User: How does a binder cover a site where tyrosine rings sit among positively charged lysines and arginines? The target is a Helicobacter damage-control phosphatase ARMT1-like metal-binding domain-containing protein.

Target sequence: MRTTLECLECLRTQAKRTLYYHTATQASFALPILDSLPLCPPPKLAVPVYESISAFVGKSDLYKEQKTRSIQKARQALQQIQASITAPHSLEFGIRLAALGNIIDYGSASGFDVESCLFDMDSMEFAIYDIEHLGQKLASAQELVYIGDNAGEDVFDSAFINILLALYPKLKVYYFTRGAPIINDITLQDLHDNNSPILEVCEVVDSGVRSPGFLYEYASSQAKELYDRADVVLAKGMGNFECLEDRVDSRVFLLFKIKCAVVARFLQQPQGSFVLKNLRAS

Starting 94-residue minibinder: SRMENFVANAESFVSKSRKILEEVQDNPEDAEFIEDAIATLEELLAVVKELLEKLEEAGGDDNDILDEGEAYLDEGVEIFDKVERIYERYKRNR

A model of the two together, with the target as the first chain:
Amino acid sequence: MRTTLECLECLRTQAKRTLYYHTATQASFALPILDSLPLCPPPKLAVPVYESISAFVGKSDLYKEQKTRSIQKARQALQQIQASITAPHSLEFGIRLAALGNIIDYGSASGFDVESCLFDMDSMEFAIYDIEHLGQKLASAQELVYIGDNAGEDVFDSAFINILLALYPKLKVYYFTRGAPIINDITLQDLHDNNSPILEVCEVVDSGVRSPGFLYEYASSQAKELYDRADVVLAKGMGNFECLEDRVDSRVFLLFKIKCAVVARFLQQPQGSFVLKNLRAS
Amino acid sequence: SRMENFVANAESFVSKSRKILEEVQDNPEDAEFIEDAIATLEELLAVVKELLEKLEEAGGDDNDILDEGEAYLDEGVEIFDKVERIYERYKRNR
């Protein structure tokens, strides 16, 4: 997806929030934001902006503490949700569980209300919902590449992967992390530092991707090989959508919430709705 | 500490907004918006100062207090960003 003027303003605001989080004074710092629209997806622009902030404040991981808290809160939430579940695990349930991981407010001081979370799962509105096609692809698949998104979601992704392995016992899953700290995206180091349950359910691969979305050009040789040979690719989050949506690749499924007006207009779907979209030519 | 940064930034938003207000007084709509922004930023500052006191009473390491402070800082950044956009427009027209 091409960057719009609205995407630039959104990036500017998010970058300022990050800067103010780490320093009380910004007298000599200027964000490297472009005056013209580049012909690239918005996640590609985020890289030099956040690298500039990291250099200025002297921290390589600007969201280290937030990521740790998000993973810890996600573990507590999942544990309580799992204690309340008695129904059989379906592909639809797994999809909704993974999507729930994206909408939980890990920054809230109030605890998680299990009944609210279960209600949110049941009331999720999918504007695009290619679940039957996903099930068909998974039924004959041997290898799945699962591209993660934000820290905390890895915990719910692990629960979904357990469901996938129960439904499709021959499936091999590779979970891709980002290659360097970028905003609150999940890295391999974050998984190890927090003993994420994902480490026990599948093979985790550092993709080498430094952007807050899967740019194939940034991927390591190993990640490219695994991506290219996978029978199914499932990519979580709007950033991965922005980087992958222009590909014609029937193996790829995007699972995310429409969080901004730009993506809502691009898809012609309501902001706040969920999407499970296969990347096939119409 | 992080909460001390949140307080310092909220104080800076109020201070800078007051200076901008003085310069844009000849535009009543902009001045009214900035006055309302200052009032909101002062409320945010008072809350973040209370959170700092609670954090110090908790021994300096309470993730729920820090998360709440971050949410208030995010709101303050959005408000101050609007004030800055008004000021940039004002400077271009002068």
């Amino acid at each position: 997806m091409r960057t719009t003027l609205e995407c630039l303003e959104c990036l500017r605001t998010q970058a300022k929030r990050t800067l103010y989080y780490h320093t009380a004074t910004q007298a000599s710092f200027a964000l490297p934001i472009l005056d013209s629209l580049p012909l690239c997806p918005p996640p590609k622009l985020a890289v030099p902006v956040y690298e500039s902030i990291s250099a200025f404040v002297g921290k390589s991981d600007l969201y280290k503490e937030q990521k740790t808290r998000s993973i810890q809160k996600a573990r507590q939430a999942l544990q309580q949700i799992q204690a309340s579940i008695t129904a059989p695990h379906s592909l639809e349930f797994g999809i909704r569980l993974a999507a729930l991981g994206n909408i939980i407010d890990y920054g809230s001081a109030s605890g998680f209300d299990v009944e609210s979370c279960l209600f949110d799962m049941d009331s999720m509105e999918f504007a695009i919902y290619d679940i039957e096609h996903l099930g068909q692809k998974l039924a004959s698949a041997q290898e799945l590449v699962y591209i993660g998104d934000n820290a905390g979601e890895d915990v719910f992704d692990s629960a979904f992967i357990n469901i996938l392995l129960a439904l499709y016992p021959k499936l091999k899953v590779y979970y891709f992390t980002r290659g360097a700290p970028i905003i609150n995206d999940i890295t391999l180091q974050d998984l190890h530092d927090n003993n994420s349950p994902i480490l026990e359910v599948c093979e985790v691969v550092d993709s080498g991707v430094r952007s807050p979305g899967f740019l194939y050009e940034y991927a390591s040789s190993q990640a490219k090989e695994l991506y290219d040979r996978a029978d199914v690719v499932l990519a979580k989050g709007m950033g991965n959508f922005e980087c992958l949506e222009d590909r014609v690749d029937s193996r790829v499924f995007l699972l995310f919430k429409i969080k901004c007006a730009v993506v809502a207009r691009f898809l012609q779907q309501p902001q706040g709705s969920f999407v499970l979209k296969n990347l096939r030519a119409s | 500490s992080r909460m001390e940064n949140f307080v310092a930034n909220a104080e800076s938003f109020v201070s800078k907004s007051r200076k901008i207000l003085e310069e844009v007084q000849d535009n009543p709509e902009d001045a009214e918006f900035i006055e309302d922004a200052i009032a909101t930023l002062e409320e945010l500052l008072a809350v973040v100062k209370e959170l700092l006191e609670k954090l110090e009473e908790a021994g300096g390491d309470d993730n729920d207090i820090l998360d709440e402070g971050e949410a208030y800082l995010d709101e303050g950044v959005e408000i101050f960003d609007k004030v800055e956009r008004i000021y940039e427009r004002y400077k271009r027209n002068r």

Expert: Rings generally invite nonpolar packing, while charges need polar partners or water. This binder meets both with helices 1 and 3. All structures and outcomes here are computed, so experiments might disagree. Each candidate is a binder mutation made on, and compared with, the incumbent, the best design so far.

User: D64K: good idea or bad idea for binding?

Expert: Neither; predicted binding holds steady. On helix 3, D64 rests against target A109, which lysine only grazes. That contact seems to matter little, and the start remains the incumbent.

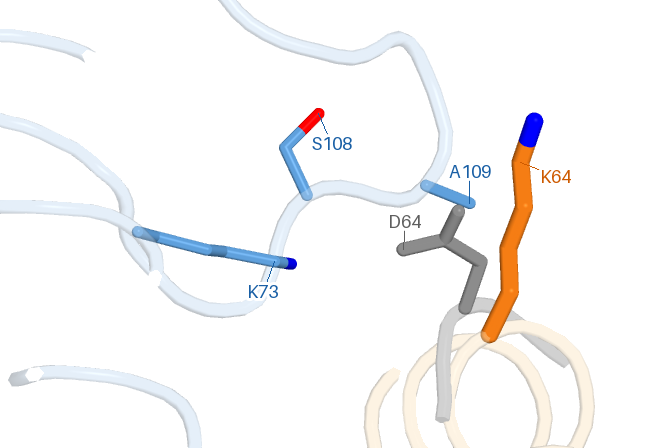
D64K near target K73, S108 and A109, with the old side chain gray, the new orange and target residues blue. Dashes in these pictures mark polar contacts in a single prediction; a bond that most other predictions lack is treated as absent in the text.

User: How does D81W alter recognition of the target?

Expert: Predicted recognition worsens. D81 on helix 3 hydrogen-bonds to target T13 and forms a salt bridge with target K16. Tryptophan cannot supply that charge, a plausible cause, though the candidate's placement is uncertain.

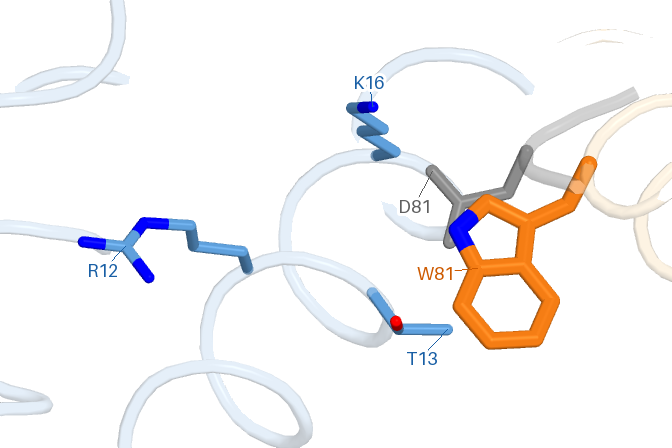
D81W near target R12, T13 and K16.

User: Is F80G a gain-of-affinity mutation?

Expert: No, predicted affinity falls sharply. F80 on helix 3 only brushes target Y20, and the candidate has no reliable docking, so contacts don't explain the loss. Glycine may destabilize the helix or remove support for neighboring side chains.

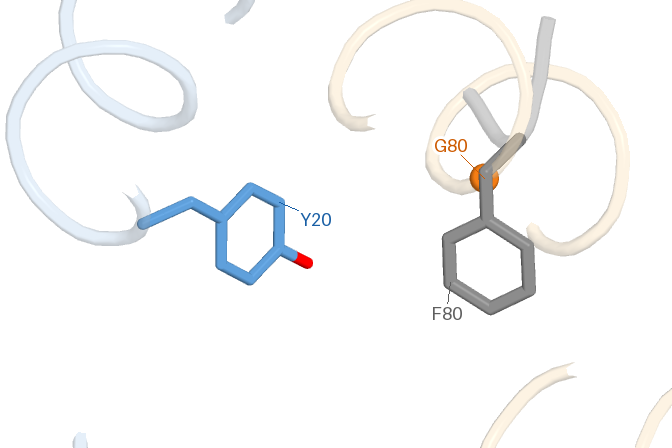
F80G overlaid on the incumbent's pose, beside target Y20.

User: Assume L73F is introduced. Is binding predicted to drop?

Expert: No, it's predicted to rise greatly. Both side chains reach from helix 3 to target Y20 and Y21, but an aromatic ring probably fits those tyrosines more fully. Binder N5 also gains a hydrogen bond to the backbone of target Y21, while binder D81 loses its salt bridge. This candidate becomes the incumbent.

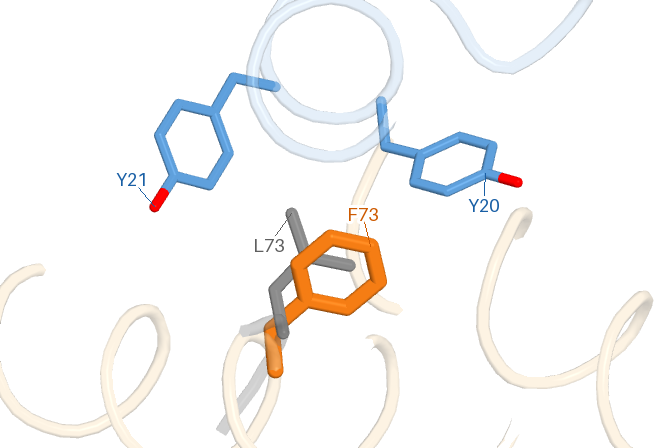
L73F with target Y20 and Y21.

User: Does F13M do anything to binding at all?

Expert: Yes, it greatly weakens predicted binding. Methionine keeps this helix 1 position against target Y20, and binder D81 even regains its bridge to target K16. A flexible chain presumably matches the tyrosine less well than a flat ring does.

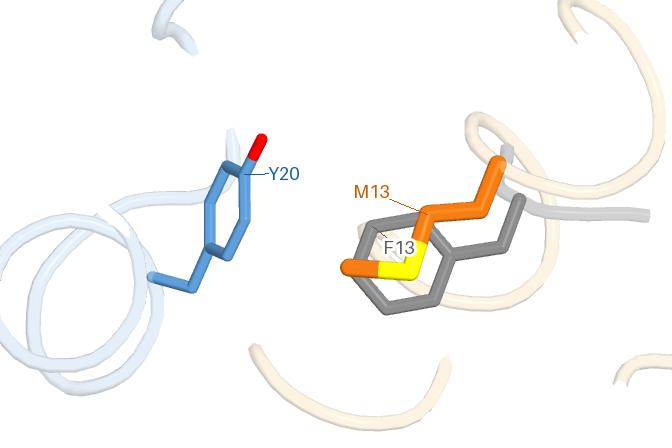
F13M beside target Y20.

User: If we swap in N5G, does the binder hold on any differently?

Expert: Yes, its predicted hold is far weaker. From helix 1, N5 hydrogen-bonds to the target backbone at Y21, H22 and A24. The candidate cannot be placed confidently, but glycine has no side chain for such bonds and may also loosen the helix.

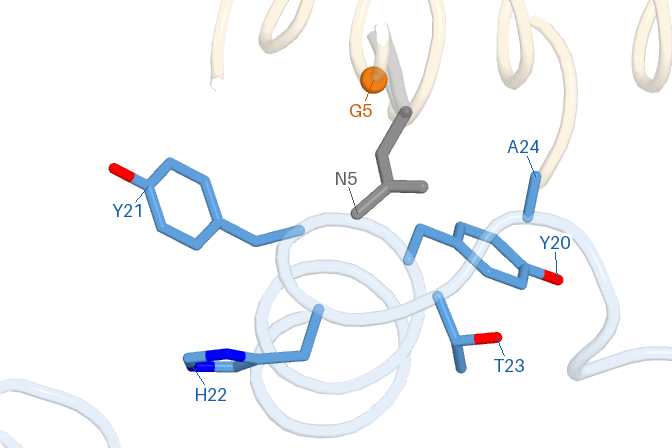
N5G with target Y20 through A24.

User: Is E84K a good or bad idea?

Expert: Bad; predicted binding drops steeply. E84 on helix 3 pairs with target K16. Reversing the charge likely turns attraction into repulsion, although the new geometry is unresolved.

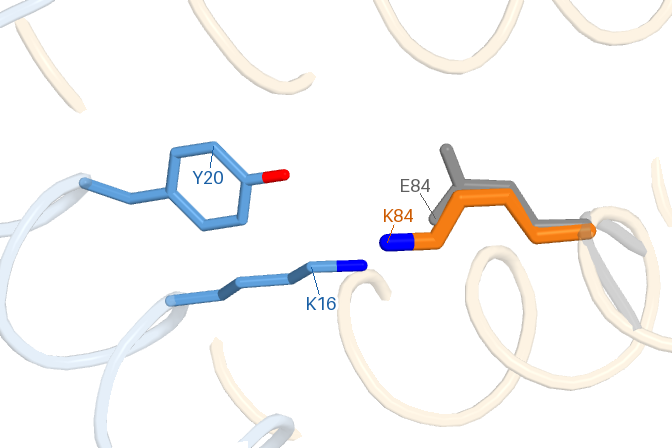
E84K overlaid on the incumbent's pose, near target K16 and Y20.

User: How does R2F change recognition?

Expert: Predicted recognition improves. R2 on helix 1 touches target Y21 and bridges to target E65, but lies near the positive target R69. Phenylalanine nestles against target Y21, H22 and Q66, and binder N63 gains a hydrogen bond to target Q72. Extra packing and less repulsion may outweigh the lost bridge. R2F joins L73F in the incumbent.

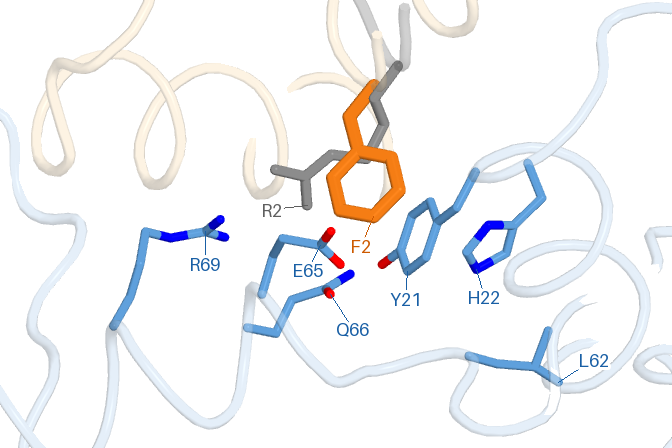
R2F among target Y21, H22, E65, Q66 and R69.

User: On this background, does F13M gain affinity?

Expert: No, it reduces predicted affinity. Methionine again preserves contact with target Y20, while binder E70 slips off target Y21. Losses on both backgrounds suggest that the ring itself matters.

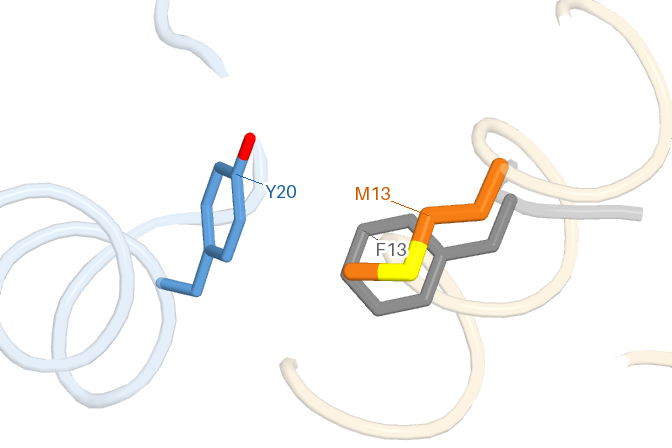
F13M next to target Y20.

User: Suppose V77A goes in. Is binding expected to drop?

Expert: Yes, it's predicted to drop. V77 on helix 3 spans target R17 and Y20, whereas alanine reaches only the tyrosine. The smaller side chain probably leaves this patch underfilled.

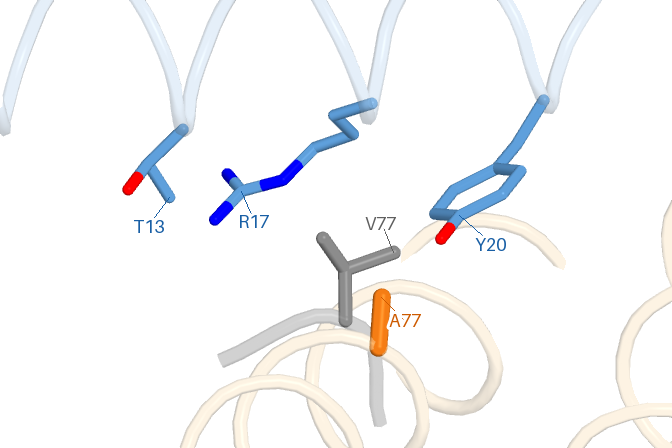
V77A with target T13, R17 and Y20.

User: Does N9W do anything to binding?

Expert: Not really; it's predicted to be neutral. N9 on helix 1 hydrogen-bonds to target Q26 and the backbone of target Y20 and T23. Tryptophan keeps only the T23 bond but spreads over target Y20 and T23 through Q26. Binder F2 and F6 lose packing, perhaps offsetting the gain. The incumbent stands.

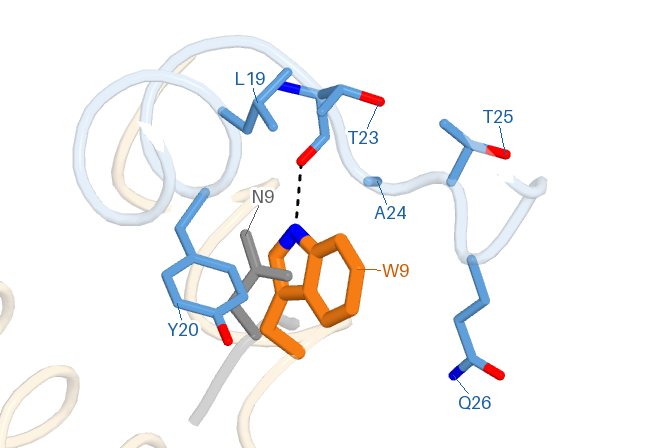
N9W near target Y20 and T23 through Q26.

User: With N63K swapped in, does the hold change?

Expert: Yes, the modelled hold weakens severely. N63 on helix 3 lies against target R69 and hydrogen-bonds to target Q72. Lysine gives up both and sits near target K73, where like charges probably repel.

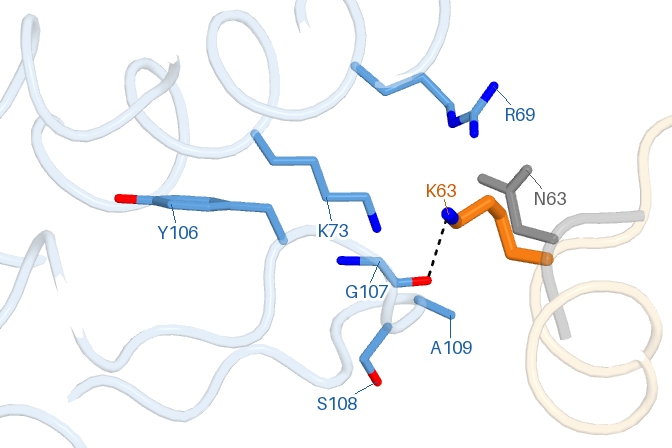
N63K near target R69, K73 and Y106 through A109, with the old binder laid onto the new pose.

User: A8I: good idea or bad?

Expert: Neither; computed binding stays about level. A8 on helix 1 scarcely reaches target A24. Isoleucine makes fuller contact there, apparently to little benefit, so the incumbent keeps alanine.

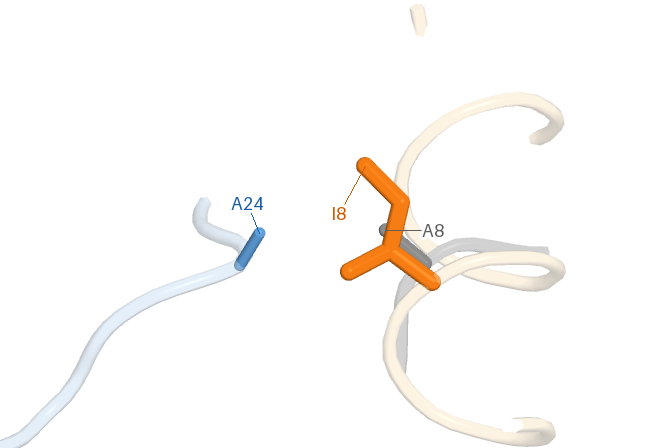
A8I beside target A24.

User: What does F6L do to recognition?

Expert: Recognition is predicted to improve. Leucine, like phenylalanine, meets target Y21 from helix 1, while binder F2 loses contact with target H22 and Q66. These contacts don't explain the gain, though a smaller residue might ease crowding around the tyrosine. F6L is carried forward.

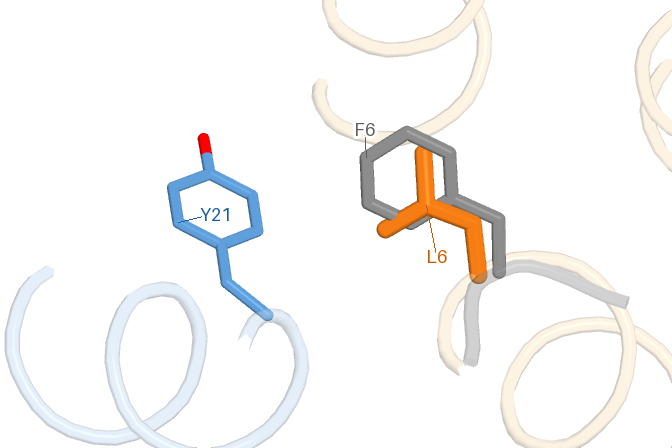
F6L beside target Y21.

User: Does N5E raise affinity?

Expert: No, predicted affinity is much lower. N5 now hydrogen-bonds to the backbone of target Y21 and touches target Y21 and T23. Glutamate trades these for a salt bridge to target K59. Together with N5G, this suggests a need for asparagine's amide, which can donate a hydrogen bond.

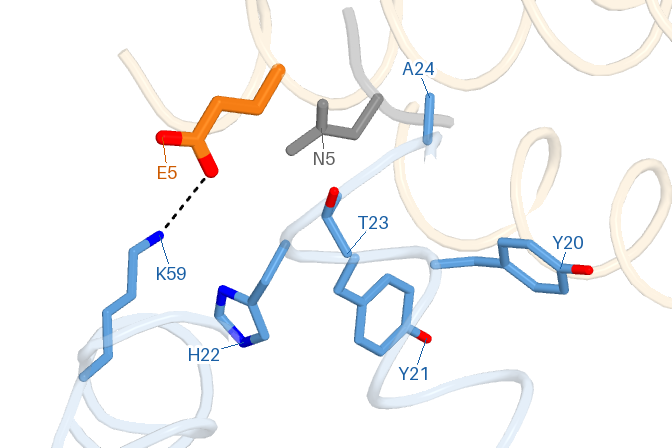
N5E with target Y20 through A24 and K59.

User: Assume E70M is introduced. Is binding predicted to fall?

Expert: Yes, the predicted fall is large. E70 on helix 3 contacts target Y21 and pairs with target R69. Methionine touches target Y21 and Q66, but that packing apparently cannot replace the salt bridge.

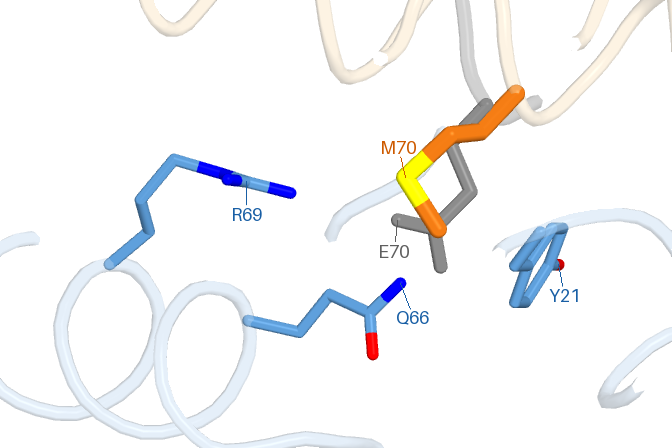
E70M with target Y21, Q66 and R69.

User: Which design ranks best overall?

Expert: The one carrying R2F/F6L/L73F. It is predicted to bind far better than the start, with a confidently modelled interface.

Its sequence: SFMENLVANAESFVSKSRKILEEVQDNPEDAEFIEDAIATLEELLAVVKELLEKLEEAGGDDNDILDEGEAYFDEGVEIFDKVERIYERYKRNR

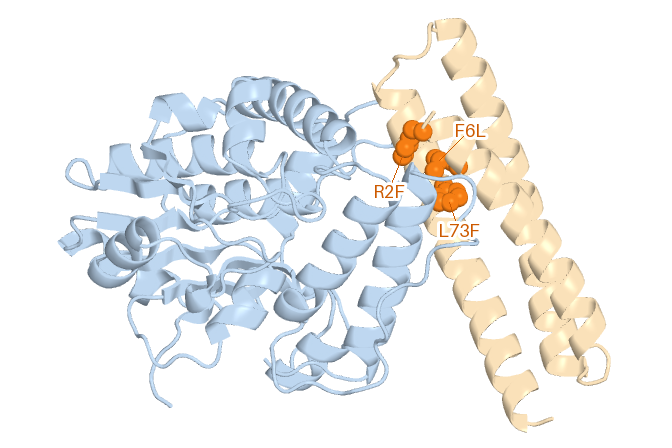
The final complex, target pale blue and binder pale orange, with the R2F/F6L/L73F side chains as orange spheres.

User: So what does this target want from a binder?

Expert: The predictions favor a fitted nonpolar cover over target Y20 and Y21: binder rings at F2, F13 and F73, with aliphatic side chains at L6 and V77. Beside it, binder N5 supplies an amide for the target backbone. Binder F80 is worth keeping despite its minimal contact, while extra bulk at binder positions 8 and 9 brings no clear gain.

Around that patch, they favor acids along helix 3: binder E70 facing target R69, and binder D81 and E84 facing target K16. Binder D67, D74 and E78 also form modelled salt bridges, though no candidate tests them. Avoid lysine at binder positions 63 and 84, glycine at 5 and 80, and trading the acids at 70 or 81 for nonpolar bulk.